User: The target is a DUF177 domain-containing protein from Verrucomicrobiota, possibly just one domain of it. The binder is a 72-residue helical minibinder.
Target: MKKHLVIDLASLPEEGKSFAGELSQEIFDLPEGDAQPVGPLVYDLWVQRFSSELLLTGTLSAPFEFTCVRTLHPFVQTIHLEGAAVSVEIGREGELDVTEGLREEVLINFPVDPRCEEGDVPQKCEIDSRYLSVDKVPEDGLPTPPRAGSDDRWSALDKLKDQKDQL
Starting binder: GGYSIEERFEFFLRLMEIARRRGYERLLRLYDGIRDLYERGDYRRFLHFFEFFVRLYPREERKRERRERRRQ

Predicted starting complex, target first:
Amino acid sequence: MKKHLVIDLASLPEEGKSFAGELSQEIFDLPEGDAQPVGPLVYDLWVQRFSSELLLTGTLSAPFEFTCVRTLHPFVQTIHLEGAAVSVEIGREGELDVTEGLREEVLINFPVDPRCEEGDVPQKCEIDSRYLSVDKVPEDGLPTPPRAGSDDRWSALDKLKDQKDQL
Amino acid sequence: GGYSIEERFEFFLRLMEIARRRGYERLLRLYDGIRDLYERGDYRRFLHFFEFFVRLYPREERKRERRERRRQ
């Protein structure tokens, strides 16, 4: 399975061209302990040159194994982008490898706090109360960090970790 | 009704000011080309690439927000 999507600039029409295919999951090259790909990157892109950039739009899809922040169980979620938008700077060569641009677009769209209820096969996302003390995990007045997007910016595991570190 | 071509160009210029301050290099590289289309009166192509520019902007903001969360 190929590890590079390389665009031949000389053969690219002015109005752009469609490119569809798959890239090896090895392109993600994520550290151990992070989410890991469980299949290839599937792409279906319109590629157009503009100014000093190559512009790519369309769909990107790749399945990953995440760890649920609430249950700590592994689950699979496909990161599927219907409106991917990528630009890659054109250099001096007659061809351009856009693989890293596609990789970045997928990675920036990872869930901030993965939860197994959002997976490809949704699961109940409830912490088993048998792992808790008689009292629930304290939700005392610890400061809530500023929100930048998602409601789950702070996972239950991070809150539990912070409280244990303070003991 | 939608926004006029002039209003869209004004919005484009405002986004470019922010992009310049925040160092969104990919957006900055598109600036001259998109501006030149407008100044030449090629409004059909201006709108086409302006819409692409607008799609890229939230992605640069998302990258910035993710970097800031790691520092907190």
What does the site look like?

Reply: It has a greasy strand surface, with F50, L55 and A85, ringed by acidic residues E53, E89, E104 and E105. Beside it, a helix offers L107, I108 and N109. Binder helices 2 and 3 cover all this. In the starting model, binder L30, I34 and L37 lie on target F50, F52 covers L55 and T57, and R29 pairs with E53 and E89. The structures are modelled too, and every verdict here is a forecast of how binding changes, not a laboratory measurement.

User: Take I34→V on helix 2 with K63→H on helix 3. Would you kindly tell me whether that mutant is a gain or a loss for binding, in your view?

Reply: Seemingly neither; the prediction is a wash, so the working design stays as it was. V34 still rests on target F50, and H63 still rests on I108, as the lysine did. Both replacements probably keep enough bulk to hold those contacts.

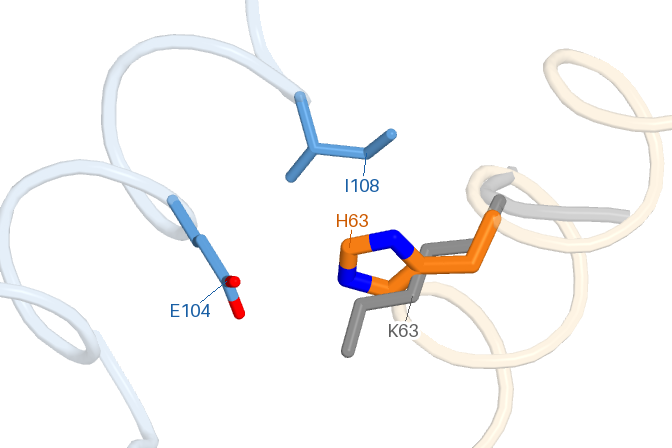
K63→H, with the new side chain in orange, the old one in gray, and target residues E104 and I108 in blue. These views use one predicted model apiece and draw its polar contacts as dashes; the text follows the consensus of the predictions, so the two can differ.

User: Next, L30→F on helix 2, with F50→Y and R55→N on helix 3. Is this mutant likely to strengthen binding?

Reply: Yes, it is predicted to, and it becomes the working design. L30 touched target F50 and E53; F30 keeps both and adds L55, perhaps because the larger ring covers more greasy surface. Binder residue 50 has no steady contact before or after, and N55 only grazes A85. The three mutations came together, so none can claim the gain.

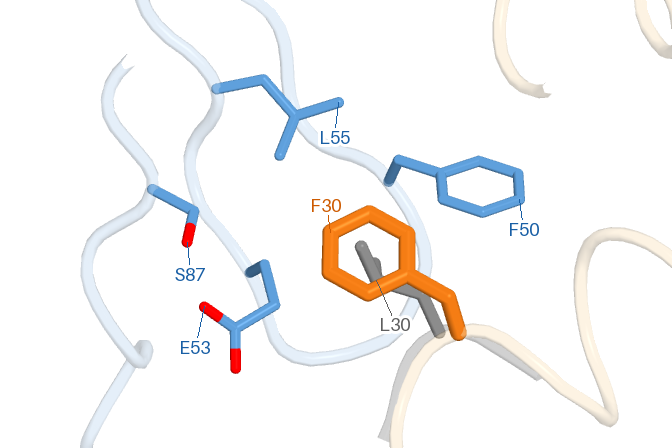
L30→F, drawn with target residues F50, E53, L55 and S87.

User: Does E7→R, on helix 1, weaken binding?

Reply: No, predicted binding looks unaffected, and the working design is kept. Neither the glutamate nor the arginine has a steady target contact. Even a full charge reversal seems to matter little this far from the interface.

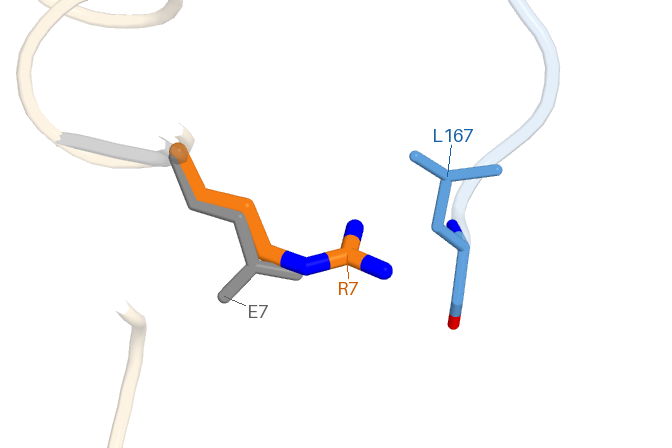
E7→R, drawn with target residue L167.

User: With respect to the target, does the mutant with E10→M and R14→Y on helix 1 and L56→Y on helix 3 bind more tightly than the working design?

Reply: No; binding is predicted to be far weaker, so the mutant is dropped. Its modelled pose is too uncertain for its new contacts to be read. Beforehand, only L56 of the three had a steady contact, on target A85. A bulkier, more polar tyrosine may fit poorly there, but the helix 1 mutations can't be cleared.

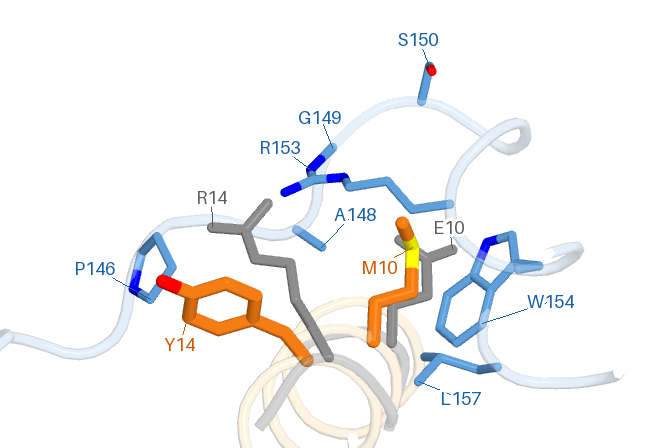
R14→Y and E10→M, drawn with target residues P146, A148, G149, S150, R153, W154 and L157.

User: I'm worried D32→Q on helix 2 plus F52→M on helix 3 might wreck binding. Should I be?

Reply: Yes, binding is predicted to worsen by a large margin, and the working design stands. D32 had no steady contact, whereas F52 lay across target L55, T57, A85 and S87. Methionine is greasy but lacks the broad aromatic ring, which may be what this patch needs. The pair alone doesn't prove that.

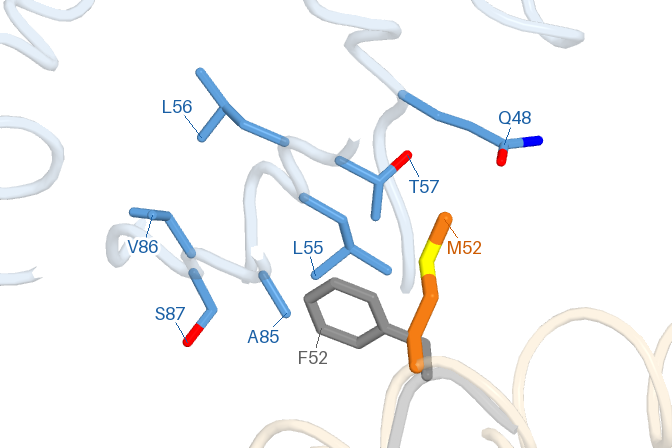
F52→M, drawn with target residues Q48, L55, L56, T57, A85, V86 and S87.

User: Then F52→H by itself. Would you call that mutant a gain or a loss for binding?

Reply: Seemingly a loss, by the prediction, and the working design doesn't change. This time the effect belongs to position 52 alone. Histidine has a ring, but a smaller and more polar one, so it probably covers L55 and A85 less well than phenylalanine. The mutant's own pose is too unsure to show what replaces those contacts.

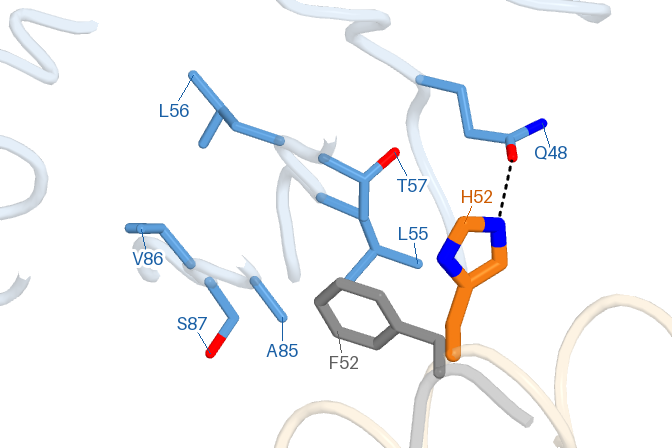
F52→H, drawn with target residues Q48, L55, L56, T57, A85, V86 and S87.

User: What about three on helix 3: R59→H, E61→T and R69→M? Is that likely to strengthen binding?

Reply: No, it probably weakens it, and the predicted drop is large; the working design remains. R59 had a salt bridge to target E105 and side-chain H-bonds to the backbone of G83 and A85, while R69 packed against V112. E61 touched nothing steadily. Both arginines give up a full positive charge, but the model can't say which change does the damage.

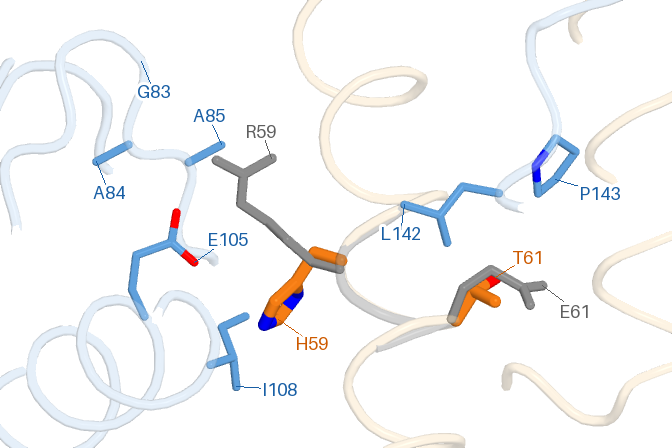
R59→H and E61→T, drawn with target residues G83, A84, A85, E105, I108, L142 and P143.

User: Does the mutant with G1→S in the N-terminal loop, plus P58→E and R62→K on helix 3, weaken binding?

Reply: No, it is predicted to strengthen it, and it is the new working design. R62 only brushed target I108 and N109; K62 packs on I108 and H-bonds to N109. E58 now lies against R153, a plausible match of opposite charges. S1 touches nothing steadily. There are costs, including K63's salt bridge to E104, and the gain can't be divided among the three.

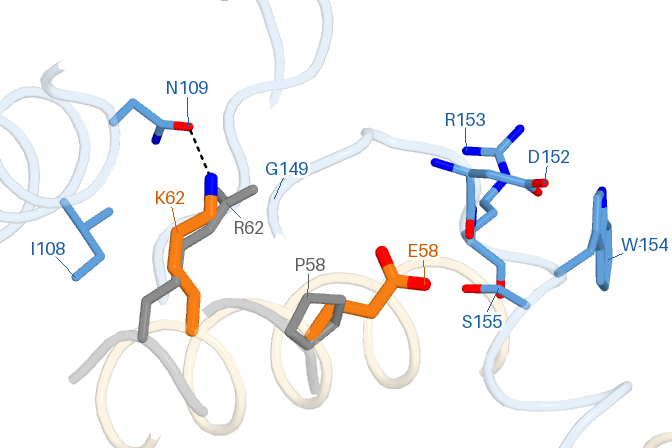
R62→K and P58→E, drawn with target residues I108, N109, G149, D152, R153, W154 and S155.

User: Now K63→R alone, on helix 3. Does it bind the target more tightly than the working design?

Reply: Yes, it is predicted to bind more tightly, and it is carried forward. The credit goes to this one mutation, though the contacts don't explain it: both side chains pack on target I108, and binder R26 even loses a salt bridge to E53. Arginine does keep the positive charge on a somewhat larger side chain.

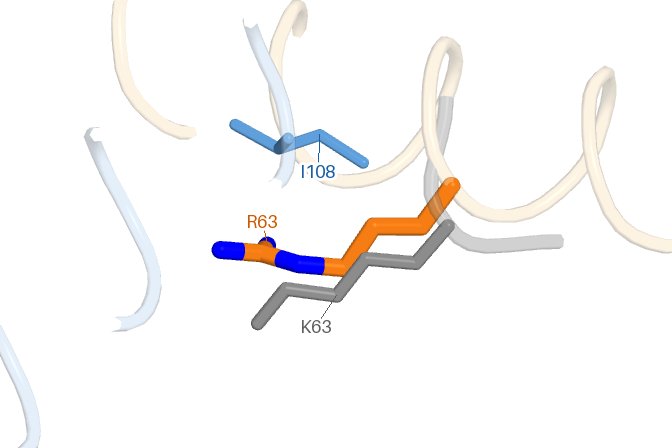
K63→R, drawn with target residue I108.

User: I'm worried about R14→K on helix 1, R26→N on helix 2 and R66→L on helix 3 together. Might they wreck binding?

Reply: No, the prediction is that they leave binding alone, so the working design is unchanged. That is surprising. R26 loses its H-bond to the backbone of target S87, and R66 loses its H-bonds to the backbone of I108 and F110, with L66 merely grazing I108. K14 has no steady contact. Nothing in the contacts shows what makes up for this.

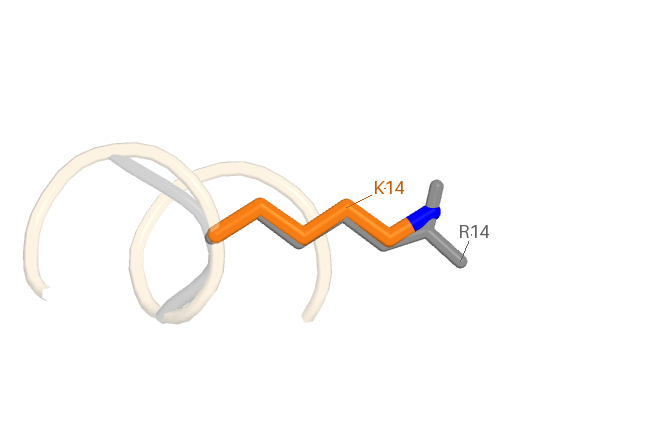
R14→K, with no target residue close enough to be drawn.

User: Consider F30→L on helix 2 with R59→S on helix 3. A gain or a loss for binding, in your view?

Reply: Seemingly a gain, by prediction, and this becomes the working design. L30 keeps target E53 and L55 but lets go of F50. S59 swaps the arginine's salt bridge to E105 for an H-bond and gives up the backbone of G83 and A85. Elsewhere, binder R26 gains a salt bridge to E104. Smaller side chains may let their neighbors settle better, but the two effects can't be separated. Arginine is evidently not essential at 59.

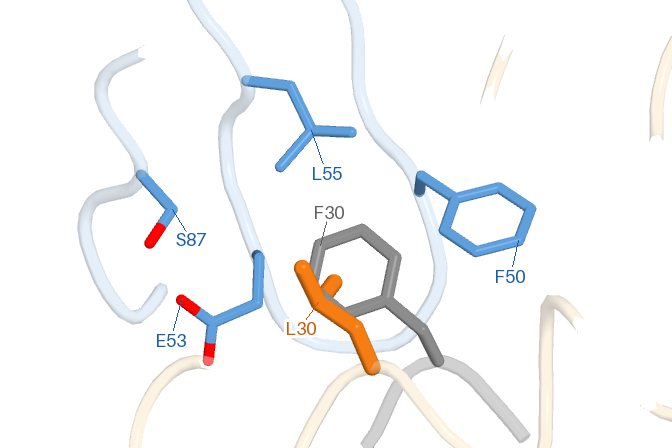
F30→L, drawn with target residues F50, E53, L55 and S87.

User: Is the mutant with F11→A and R14→K on helix 1 and R63→I on helix 3 likely to strengthen binding?

Reply: No, it probably weakens it, and the working design holds. A11 still reaches target L157 but loses L160, as expected of a much smaller side chain. K14 picks up L160. I63 stays on I108 without arginine's charge, and binder R26 loses its salt bridge to E104. Any of these losses could contribute.

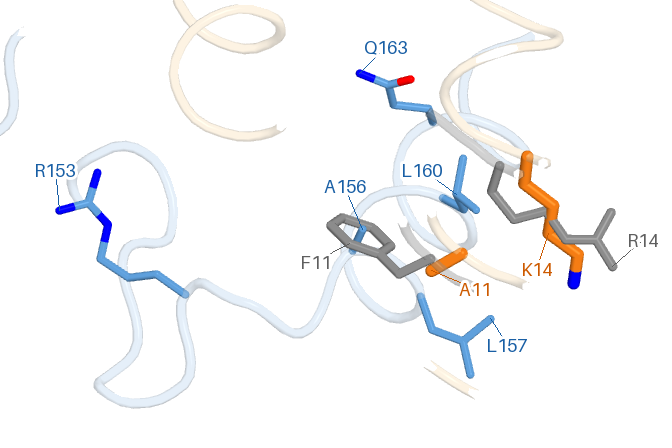
F11→A and R14→K, drawn with target residues R153, A156, L157, L160 and Q163.

User: Does G2→N, in the N-terminal loop, weaken binding?

Reply: No, predicted binding is about the same, and the working design stays. Residue 2 has no steady target contact with either side chain, so there is probably little here to win or lose.

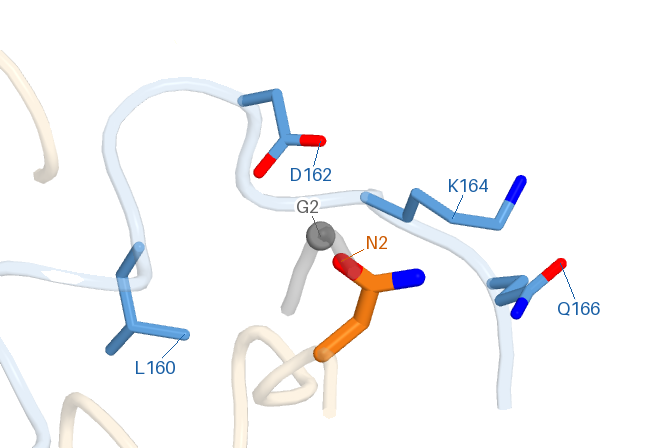
G2→N, drawn with target residues L160, D162, K164 and Q166.

User: And E10→R on helix 1 with Q72→W at the C-terminal end: does that mutant bind more tightly than the working design?

Reply: No, binding is predicted to be essentially unchanged, and nothing is carried forward. Neither position has a steady contact before or after. Even a large aromatic such as tryptophan probably adds little where it meets no target surface.

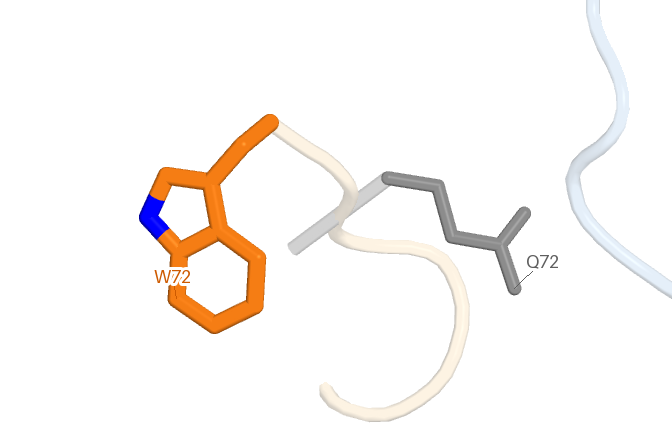
Q72→W, with no target residue close enough to be drawn.

User: I'm worried about L30→Y on helix 2 with K62→V and R63→I on helix 3. Should I be?

Reply: Yes, binding is predicted to worsen greatly, so the working design is kept. Y30 actually gains, touching target F50 and H-bonding to E53. But V62 and I63 lose all steady contact, including I108 and the H-bond to N109. Binder R26 also loses its salt bridge to E104. Removing two positive charges near that acidic residue may be costly, though the trio can't settle it.

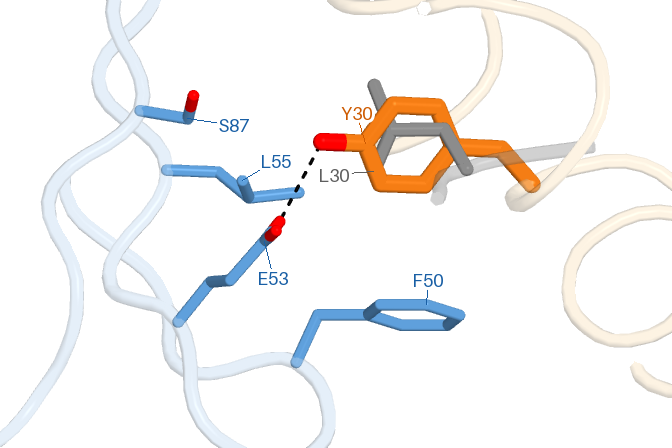
L30→Y, drawn with target residues F50, E53, L55 and S87.

User: Next, L37→M on helix 2, with Y57→D and R66→W on helix 3. Is that a gain or a loss for binding?

Reply: Seemingly a loss, by prediction, and the working design stands. On paper much looks fine: M37 stays on target F50, D57 forms a salt bridge with R153, and W66 covers E104, L107 and I108. However, binder R26 trades its salt bridge to E104 for an H-bond to the backbone of S87, and R69 leaves V112. Those losses may outweigh the gains.

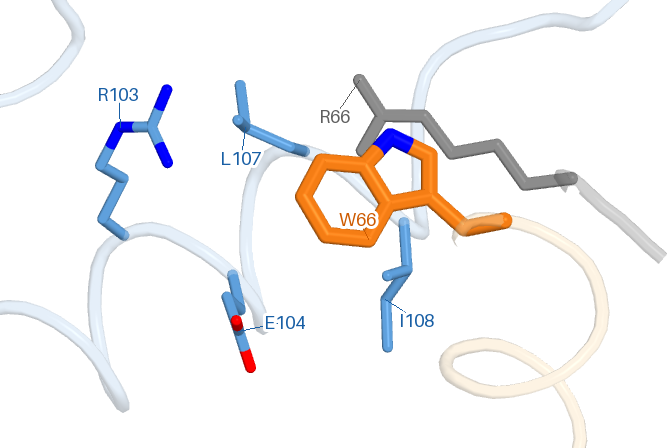
R66→W, drawn with target residues R103, E104, L107 and I108.

User: Is F11→R on helix 1, with F49→R and N55→R on helix 3, likely to strengthen binding?

Reply: No, probably neutral, and the working design doesn't move. R11 abandons target L157 and L160. R49 keeps F50 and L55 and H-bonds to Q48, while R55 H-bonds to the backbone of G83. Binder H48 loses its own H-bond to Q48. Gains and losses seem to offset each other.

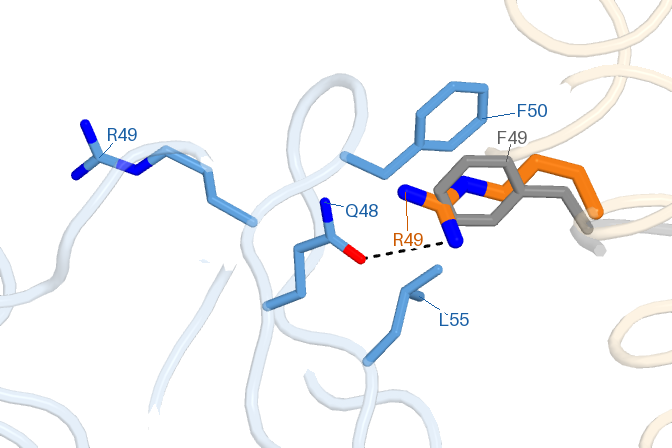
F49→R, drawn with target residues Q48, R49, F50 and L55.

User: Does the mutant with H48→E, F49→L and R66→Y, all on helix 3, weaken binding?

Reply: No, it is predicted to strengthen it, and it becomes the working design. E48 keeps the H-bond to target Q48, L49 stays on F50 while leaving Q48 and L55, and Y66 still packs on L107 and I108. Binder R45 gains an H-bond to Q48, and R70 gains a salt bridge to D34. Those added polar contacts may help, but no single mutation earns the credit.

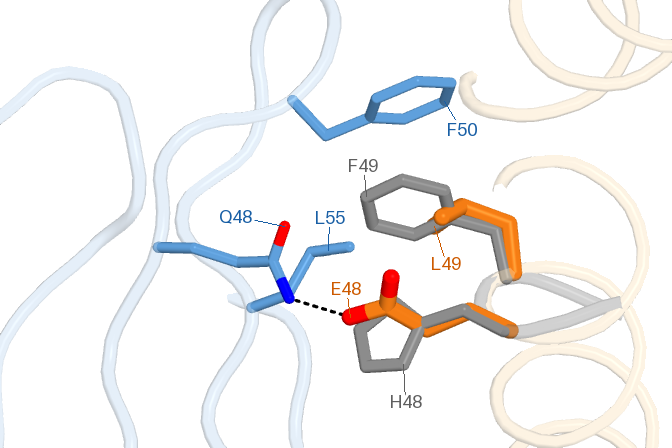
F49→L and H48→E, drawn with target residues Q48, F50 and L55.

User: So which design comes out best overall?

Reply: That last one. It is predicted to bind far better than the starting design, and its interface is modelled with confidence.
Final binder: SGYSIEERFEFFLRLMEIARRRGYERLLRLYDGIRDLYERGDYRRFLELYEFFVNLYESEEKRREYRERRRQ

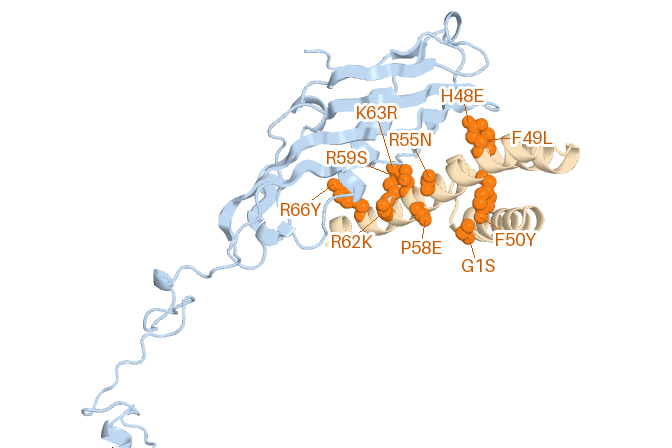
The whole final complex, with the target in pale blue, the binder in pale orange, and side chains that differ from the start as orange spheres.

User: What does this target want from a binder, then?

Reply: The predictions favor a greasy core with a charged rim. F52 is the clearest case: keep phenylalanine over target L55, T57 and A85, since histidine alone hurts and methionine fell in a losing pair. Around F50, use greasy side chains at 30, 34, 37 and 49. Leucine and phenylalanine both appear in improved designs at 30.

At the rim, positive charge suits the acidic residues. R29 pairs with E53 and E89, and R26 and R63 with E104. Arginine at 63 beat lysine on its own, while isoleucine there appeared only in losing groups. K62 serves I108 and N109, and Y66 covers L107 and I108. Serine suffices at 59, at least beside L30.

Avoid trimming F52, or stripping the charge from 62 and 63 together. Don't expect much from positions 2 and 7, where single mutations changed little. And judge a new contact by what its neighbors lose: several mutants gained contacts and were still predicted to bind worse.